Mutations in an antibody Fv modelled against a MoaF-related protein

The site on this target, a MoaF-related domain-containing protein from Pseudomonadota, posed a problem of mixed chemistry. Its strands presented aromatic and aliphatic side chains right beside several carboxylates, so a binder had to cover a greasy surface without stranding the acidic groups, which need water or a polar partner. Nothing here was measured: the structures and the effects of mutations all came from a predictive model.

Target sequence: MSNKDFPGLGLRYLADYGEFAFHVDFSADGRTLRWADAKAVDFDAAATTETYSATQIRPGVFWVTWKEADGITVSHAEDFENEKIYAAITIPDQDFITVTGRWIKLN

Starting Fv, heavy and light variable domains: VH: EVKLVESGGGLVQPGGSLRLACATSGFRFVYRGFSWVRQPPGKALEWLGFIKAVLMGETTEYSASVKGRFTISRDNSQSSLYLQMNTLRAEDSATYYCARMLSLKTNFLEYWGQGTLVTVSA VL: DIVMTQSPSSLAVSAGEKVTMNCKSSQSLFSSKDQKNALAWYQQKPGQSPKLLIYWASTRASGVPDRFTGSGSGTDFALTISSVQAEDLAVYYCKQSYNGNTFGGGTKLEIK

Backbone model:
């Protein structure tokens, strides 16, 4: 399904968790996102592509989820209105991480 | 297939420097932390330090035996980690291994490379 | 610094026998946060890199045969091999990761 009403389409965001940060780049067609460490010198070389789903929770707040090839799951609450992000990341059989940060438009 | 390959070992004079690399493949590098471990010929394993995953702030910790002389770094775009060794001494002669931490928070070493030999001699 | 002492330094047994080797730490390895002991066992066969056998004192790593059992808590830990096989010829290391990271001196297992 296309994520047509998702406000991030065709845009790049900074997910800034303080001690670490990522750039997240959403395709214009709403099918995929790319992400890489915010410190990467060459985003295109460093980026990983994932197919995502976005669901509106309320105006300006989206639940964004994806599963990675190795079974890692990512769940974001992306608050475009207040510039906040809440993330849960599950690494199968190993780790479960919850982290909160800033959600800043870069372009 | 998870793969770790050390390189950069060799012969070096006391007081010299050497940089080891560990090239990785078969997993998402940014989600993993790594340790360096050495083993002098015929002797026990010695943990040297770790670097945590990106999600853990890439923090480092070192053993007392190498702190101040050795530096661990990572290049997430190249899926590689490095060990910079300065002010080398004869007792630093060993096989050097990189190893992937089992989880983000704990230093249980799940996958190991084959090792690279460093010899420090006059 | 936490000191890790392994005993015996070496031993030799016949195939099929039960083996227990010990690892003692200078202070408790029990993590109140994780409710587990930060102790692992590694196997290093001749000419090979180490392999993780046991973590959290008693959890077998993936692919490790069930003849390998880790036990103990606090400062006293043991690795037991219930029926030793020829392929178990190796040096076995314990490692604490409670505060810093320290390997023990190793126990060399030989098969008669």
């Amino acid at each position: 399904m296309s994520n047509k009403d998702f406000p991030g389409l065709g845009l790049r965001y900074l997910a800034d968790y303080g001690e670490f940060a990522f750039h997240v780049d959403f395709s214009a067609d709403g099918r995929t996102l790319r992400w890489a460490d915010a410190k990467a010198v060459d985003f295109d070389a460093a980026a990983t592509t994932e197919t995502y789903s976005a669901t509106q929770i309320r105006p300006g707040v989206f639940w964004v989820t994806w599963k990675e090839a190795d079974g890692i799951t990512v769940s974001h609450a992306e608050d475009f209105e207040n510039e906040k992000i809440y993330a849960a990341i599950t690494i199968p059989d190993q780790d479960f991480i919850t982290v909160t940060g800033r959600w800043i438009k870069l372009n | 297939e998870v793969k770790l390959v050390e390189s950069g070992g060799g012969l070096v004079q006391p007081g010299g420097s050497l940089r080891l690399a560990c090239a990785t493949s078969g997993f998402r590098f940014v989600y993993r932390g790594f340790s360096w471990v050495r083993q002098p010929p015929g002797k026990a394993l010695e943990w040297l330090g770790f670097i945590k995953a990106v999600l853990m702030g890439e923090t480092t910790e070192y053993s007392a035996s190498v702190k101040g002389r050795f530096t661990i770094s990572r290049d997430n775009s190249q899926s590689s980690l490095y060990l910079q060794m300065n002010t080398l001494r004869a007792e630093d002669s060993a096989t050097y291994y990189c190893a992937r931490m089992l989880s983000l928070k704990t230093n249980f070493l799940e996958y190991w490379g084959q090792g690279t030999l460093v010899t420090v001699s006059a | 610094d936490i000191v890790m002492t392994q005993s015996p330094s070496s031993l030799a047994v016949s195939a099929g026998e039960k083996v227990t080797m010990n690892c003692k730490s200078s202070q408790s390895l029990f993590s109140s946060k994780d409710q587990k002991n930060a102790l692992a066992w590694y196997q290093q066969k001749p000419g090979q890199s180490p392999k993780l056998l046991i973590y959290w004192a008693s959890t077998r790593a993936s692919g490790v045969p069930d003849r390998f059992t880790g036990s103990g808590s606090g400062t006293d830990f043991a690795l037991t091999i219930s029926s030793v096989q020829a392929e178990d010829l190796a040096v076995y290391y314990c490692k604490q990761s409670y505060n810093g990271n320290t390997f023990g001196g190793g126990t060399k297992l030989e098969i008669k």

Numbering runs sequentially along each chain, with no antibody scheme applied, and binder residues are marked as heavy. The starting Fv met the target through its three heavy-chain CDRs and a little adjoining framework. Each round was compared with the reference, the best design up to that point, which was at first the starting Fv.

Round 1. Heavy Y31A was predicted to be strongly deleterious. In CDR-H1, the tyrosine had rested its ring against target W35, E68, I72 and I91 and formed a hydrogen bond with E68. With alanine there, the model could not place the Fv reliably. The tyrosine probably served as an anchor, since it offered both a broad nonpolar face and a donor for the acid.

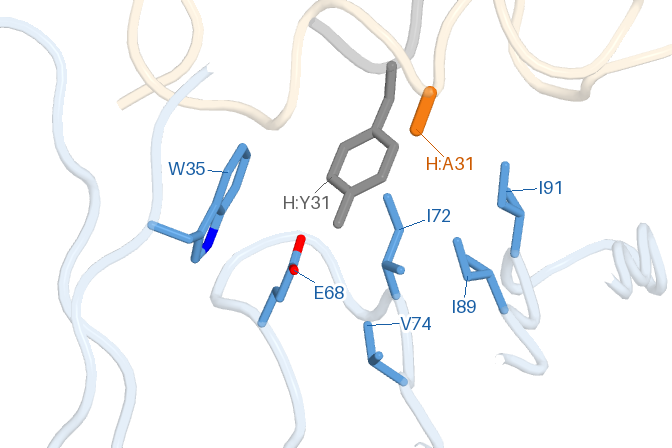
Heavy Y31A near target W35, E68, I72 and I91, with the old side chain in gray, the new one in orange and target residues in blue. The close-ups each come from a single predicted structure, whose polar contacts are dashed; a bond that most other predictions lack is treated as absent in the text.

Round 2. For heavy E58Y, in CDR-H2, the predicted effect was neutral. The glutamate had formed a salt bridge with target K39 while sitting close to the like charge of D37. Tyrosine instead leaned on D37 and hydrogen-bonded to it, and heavy N76 in the framework lost its own bond to that aspartate. Gains and losses may have cancelled, and the reference was unchanged.

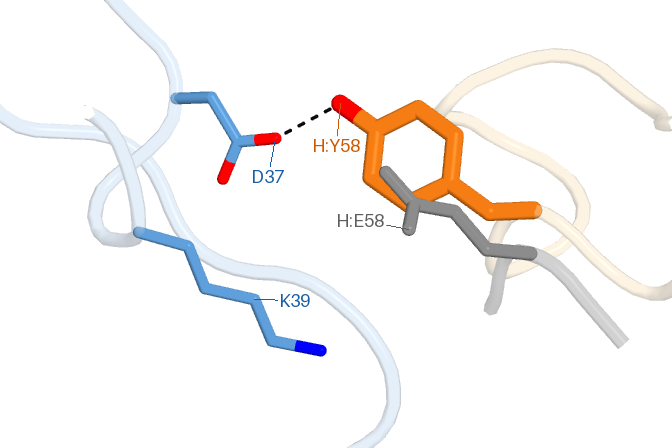
Heavy E58Y beside target D37 and K39.

Round 3. Heavy G57R+S103V was expected to hurt badly. The CDR-H2 glycine had only grazed target E19 and F20, and the CDR-H3 serine had done the same at Q94 and D95. The mutant yielded no trustworthy binding arrangement. Arginine may have been too large for the space, or branched valine may have disturbed its loop, but neither was tested alone.

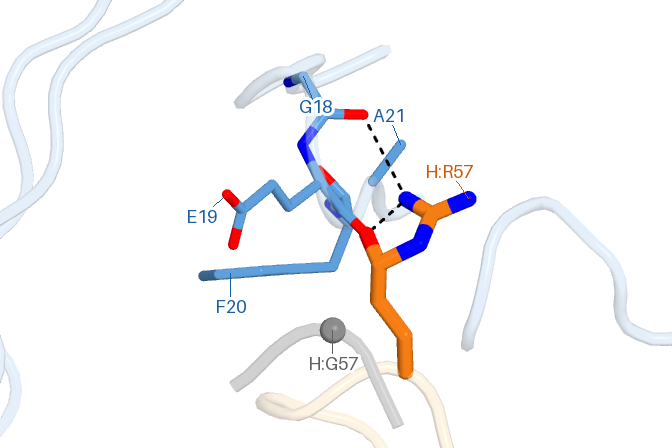
Heavy G57R next to target E19, F20 and A21.

Round 4. Heavy R32K came out neutral in the prediction. The CDR-H1 arginine had made marginal contact with target I91 and Q94, whereas lysine formed a hydrogen bond with Q94. That bond brought no evident benefit, perhaps because an exposed amide is served about as well by water. The mutation was not kept.

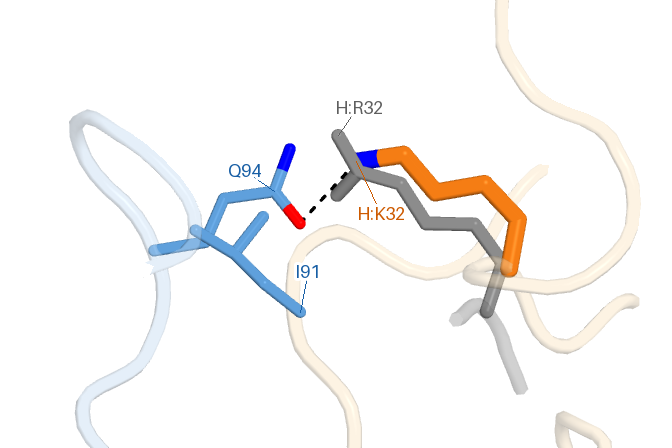
Heavy R32K near target I91 and Q94.

Round 5. Heavy R28Q+E58Y was predicted to be beneficial and became the reference. In CDR-H1, the arginine's salt bridges with target E50 and E68 gave way to a glutamine that lay against A69 and made a backbone hydrogen bond with D70. Heavy Y58 again engaged D37 as heavy N76 let go. Because E58Y alone had been neutral, the gain pointed to R28Q, at least alongside that tyrosine. A close fit against the target's backbone may have been worth more than exposed ion pairs.

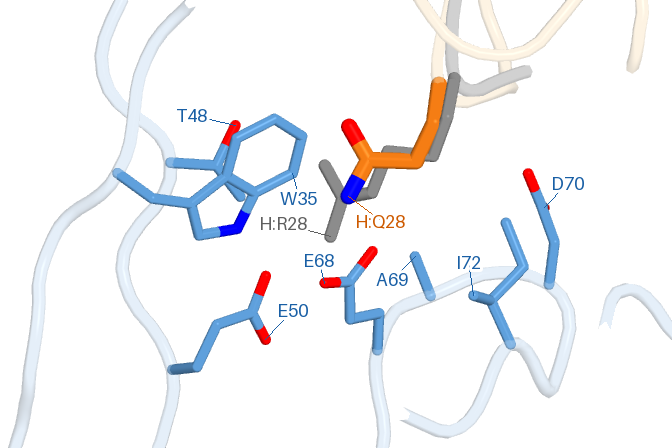
Heavy R28Q among target E50, E68, A69 and D70.

Round 6. Heavy E110A was expected neither to help nor to hurt. This CDR-H3 position had no lasting contact with the target as either residue, although heavy Q28 gained some packing against D70. Removing a negative charge away from the interface apparently offered little, even with an acidic site, and the reference stood.

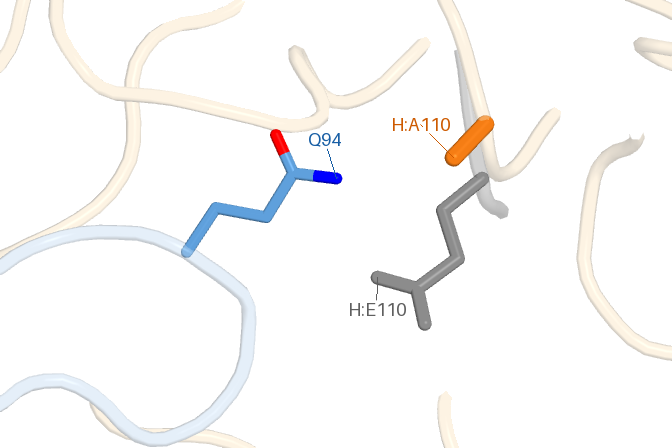
Heavy E110A, with target Q94 drawn.

Round 7. The prediction for heavy Q28K+Y58G was deleterious. Lysine restored the salt bridges with target E50 and E68 but gave up the contacts with A69 and D70, while glycine left D37 without the tyrosine. Either loss could have been responsible, though the result agreed with round 5 in showing no reward for those salt bridges.

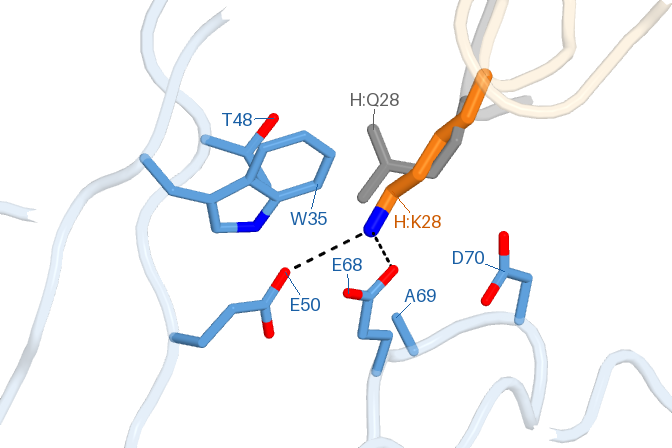
Heavy Q28K among target E50, E68, A69 and D70.

Round 8. Heavy Y58K was expected to hurt. Lysine formed a salt bridge with target D37, replacing the tyrosine's hydrogen bond and packing. A flexible, charged side chain pays to lose both motion and water, which may have outweighed the attraction. Since glutamate had matched tyrosine in round 2, complementing the charge of D37 did not appear to govern this position.

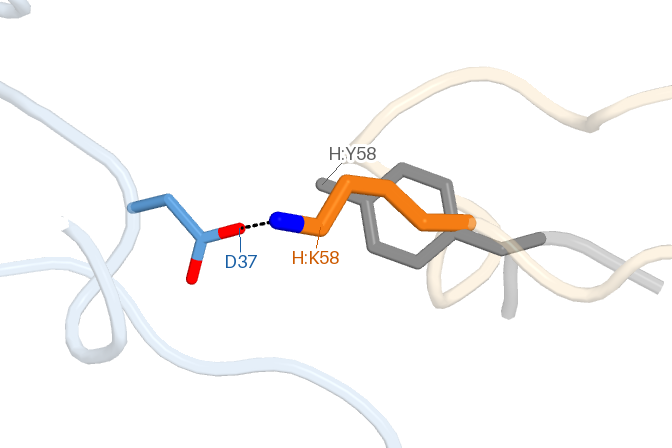
Heavy Y58K beside target D37.

Round 9. Heavy L104A, in CDR-H3, was predicted to be deleterious. Leucine had covered target I91, D95 and I97. Alanine kept only the backbone hydrogen bond to D95, and new contact between heavy L55 and I97 did not make up the difference. The leucine's value therefore seemed to lie in burying the isoleucines.

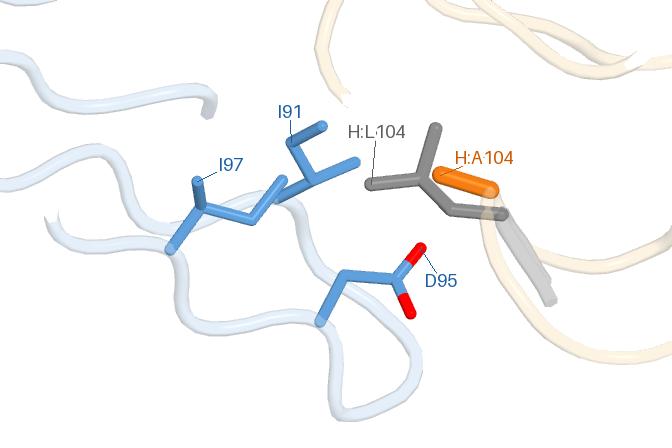
Heavy L104A facing target I91, D95 and I97.

Round 10. Shortening an amide with heavy Q28N was expected to hurt. Asparagine kept the backbone hydrogen bond with target D70, touched W35 and bonded to E68, but left A69. Heavy N76 regained D37, while heavy Y31 lost I91 and heavy L55 lost F22. The shorter side chain may have bought its polar contacts by drawing the Fv off the hydrophobic surface.

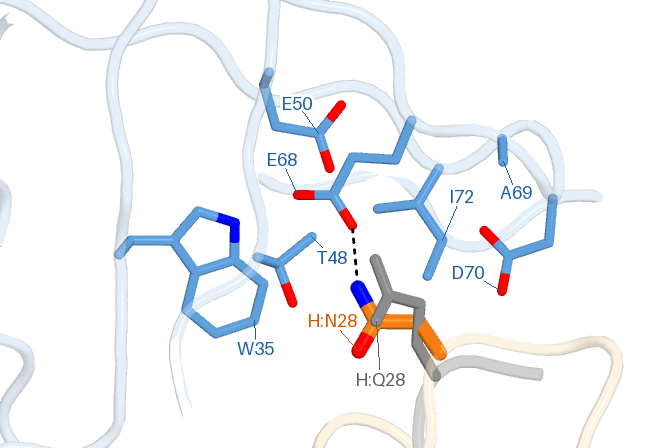
Heavy Q28N near target W35, E68, A69 and D70.

Round 11. Heavy Q28E+M101R was predicted to be neutral and was not carried forward. Glutamate preserved the contacts with target A69 and D70 and hydrogen-bonded to the A69 backbone, despite lying near the negative charges of E50 and E68. Heavy position 101, in CDR-H3, had no stable target contact before or after. The result suggested that shape mattered more than charge at heavy 28, although compensation by the arginine could not be excluded.

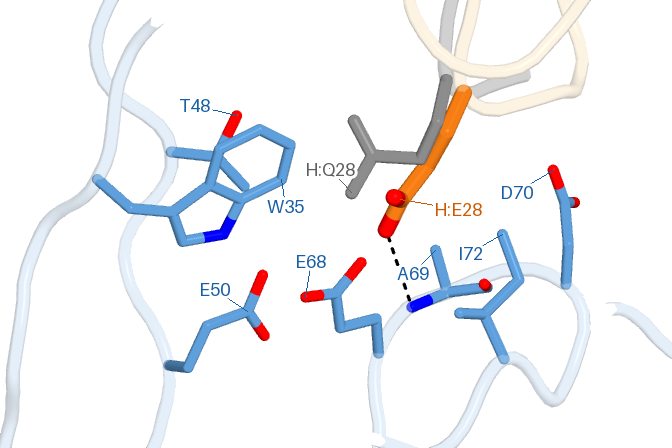
Heavy Q28E among target E50, E68, A69 and D70.

Round 12. Heavy R32G was expected to help, and it entered the reference. The arginine had by then formed a hydrogen bond with target Q94, whereas glycine made no persistent contact. The contacts did not explain the gain. Since lysine had been no better than arginine, removing a long cation or freeing the backbone next to heavy Y31 may have let CDR-H1 settle more comfortably.

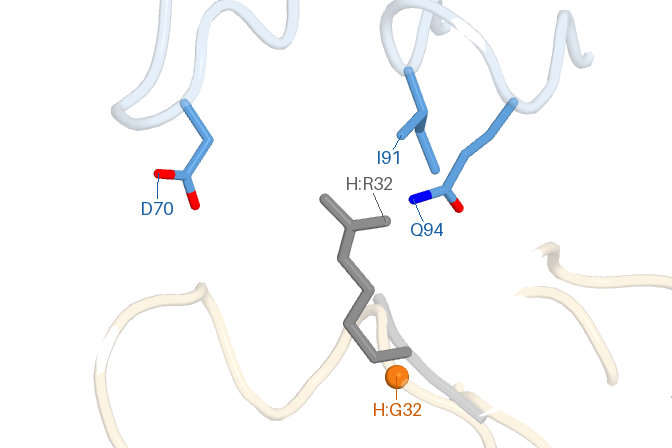
Heavy R32G near target D70, I91 and Q94.

Round 13. A strongly deleterious effect was predicted for heavy L55H+L104I. In CDR-H2, leucine had nestled against target F20, F22 and I89; histidine kept F20 and reached I97 but lost the other two. Isoleucine at heavy 104 held on to D95 but left I91 and I97. CDR-H1 also rearranged: heavy Q28 gained W35 and I72 but lost a bond to the A69 backbone, and heavy Y31 gained F22 but lost its bond to E68. Added polarity at one site and altered branching at the other were both plausible causes.

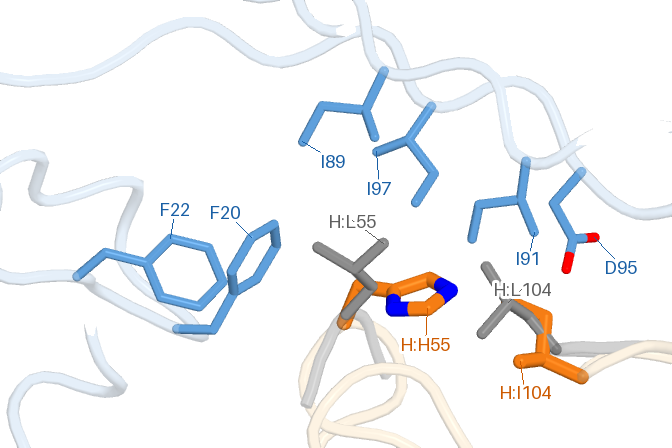
Heavy L55H+L104I against target F20, F22, I89, I91, D95 and I97.

Round 14. Heavy L55V+L102F was expected to hurt severely. Valine retained target F20 and F22 but exchanged I89 for I97. In CDR-H3, phenylalanine made a backbone hydrogen bond with Q94, which leucine had only brushed. Heavy Y31 reached I89, heavy N76 bonded to D37 and heavy S103 to D95, while heavy Q28 lost its bond to the A69 backbone. The extra contacts did not rescue the design. Both replacements of heavy L55 had left I89, hinting that leucine fitted best, but each came with a second mutation.

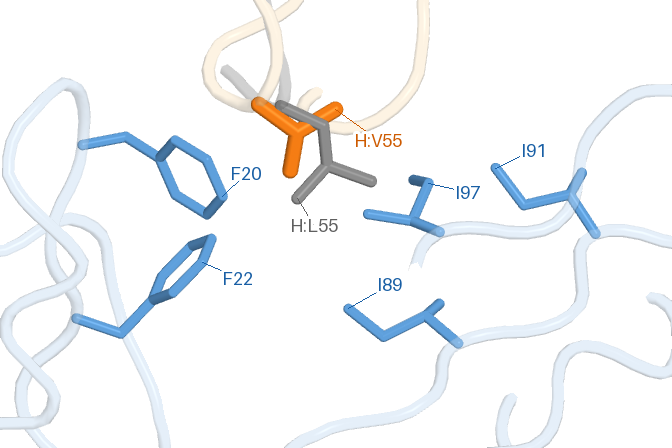
Heavy L55V near target F20, F22, I89 and I97.

Round 15. Heavy M101L+L102K was predicted to be beneficial, and both mutations joined the reference. Heavy 101 still had no regular target contact, and lysine at heavy 102 skimmed Q94 as leucine had. Heavy Q28 lost its bond to the A69 backbone. These contacts offered no explanation. A better-shaped CDR-H3 or a more suitable exposed residue was possible, and the credit could not be divided.

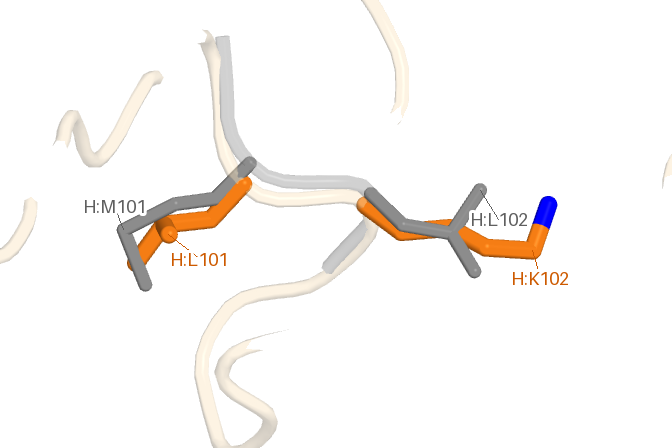
Heavy L102K and M101L, with no target residue close enough to be drawn.

Round 16. Heavy Y31W+R100P was predicted to be highly deleterious. Tryptophan kept target W35, I72 and the hydrogen bond to E68, but traded I91 for I89. In CDR-H3, proline lost the arginine's faint contact with Q94. The Fv shifted on the target, with heavy L55 gaining I97 and heavy Q28 losing a hydrogen bond it had formed with E68. The larger ring may have displaced the Fv, or proline may have distorted CDR-H3.

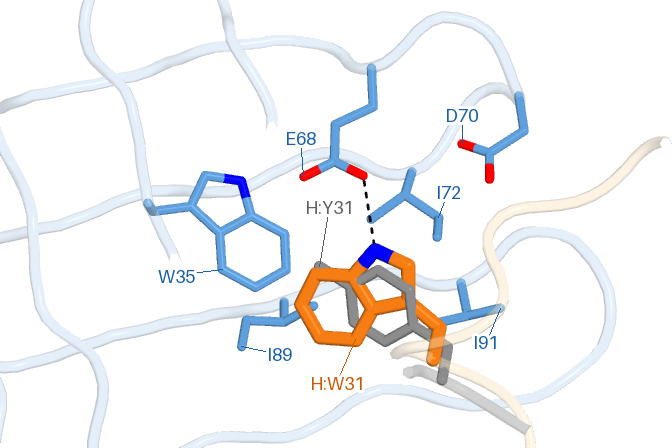
Heavy Y31W among target W35, E68, I72, I89 and I91.

The best design was the reference from round 15, carrying heavy R28Q+R32G+E58Y+M101L+L102K with the light chain unchanged. It was predicted to be far better than the starting Fv, and its interface was modelled with confidence.

Final Fv: VH: EVKLVESGGGLVQPGGSLRLACATSGFQFVYGGFSWVRQPPGKALEWLGFIKAVLMGYTTEYSASVKGRFTISRDNSQSSLYLQMNTLRAEDSATYYCARLKSLKTNFLEYWGQGTLVTVSA VL: DIVMTQSPSSLAVSAGEKVTMNCKSSQSLFSSKDQKNALAWYQQKPGQSPKLLIYWASTRASGVPDRFTGSGSGTDFALTISSVQAEDLAVYYCKQSYNGNTFGGGTKLEIK

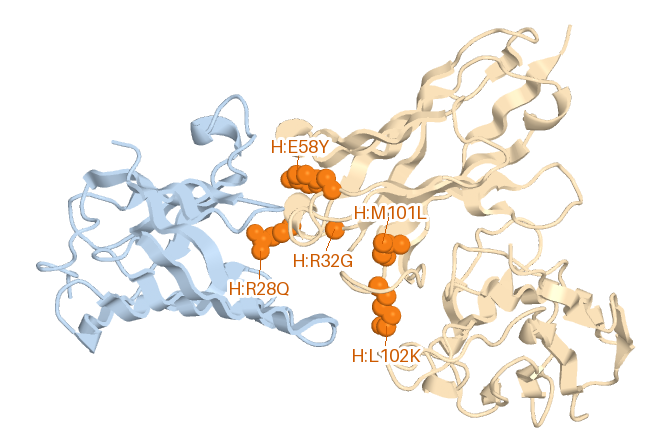
The final complex, with the target in pale blue, the binder in pale orange and the side chains that differ from the start as orange spheres.

Overall, the predictions favored well-fitted hydrophobic side chains bordered by uncharged hydrogen-bonding groups. The clearest support was for tyrosine at heavy 31, covering target W35, I72 and I91 while bonding to E68, and for leucine at heavy 104, over I91 and I97. Leucine at heavy 55 appeared to suit F20, F22 and I89, with heavy V30 on W35 and heavy V54 on F22 as untested neighbors. At the acidic edge, the model favored glutamine at heavy 28, which bonded to E68 in the final design, and accepted tyrosine at heavy 58 against D37. It also preferred glycine at heavy 32 and the pairing of heavy L101 with K102, for reasons the contacts left open. The predictions argued against trimming heavy Y31 or L104, shortening heavy Q28, or placing cations at heavy 28 and 58 simply to pair with the target's acids. Designs that reshaped heavy L55 or combined heavy Y31W+R100P or G57R+S103V also fared poorly, though the individual causes remained unresolved.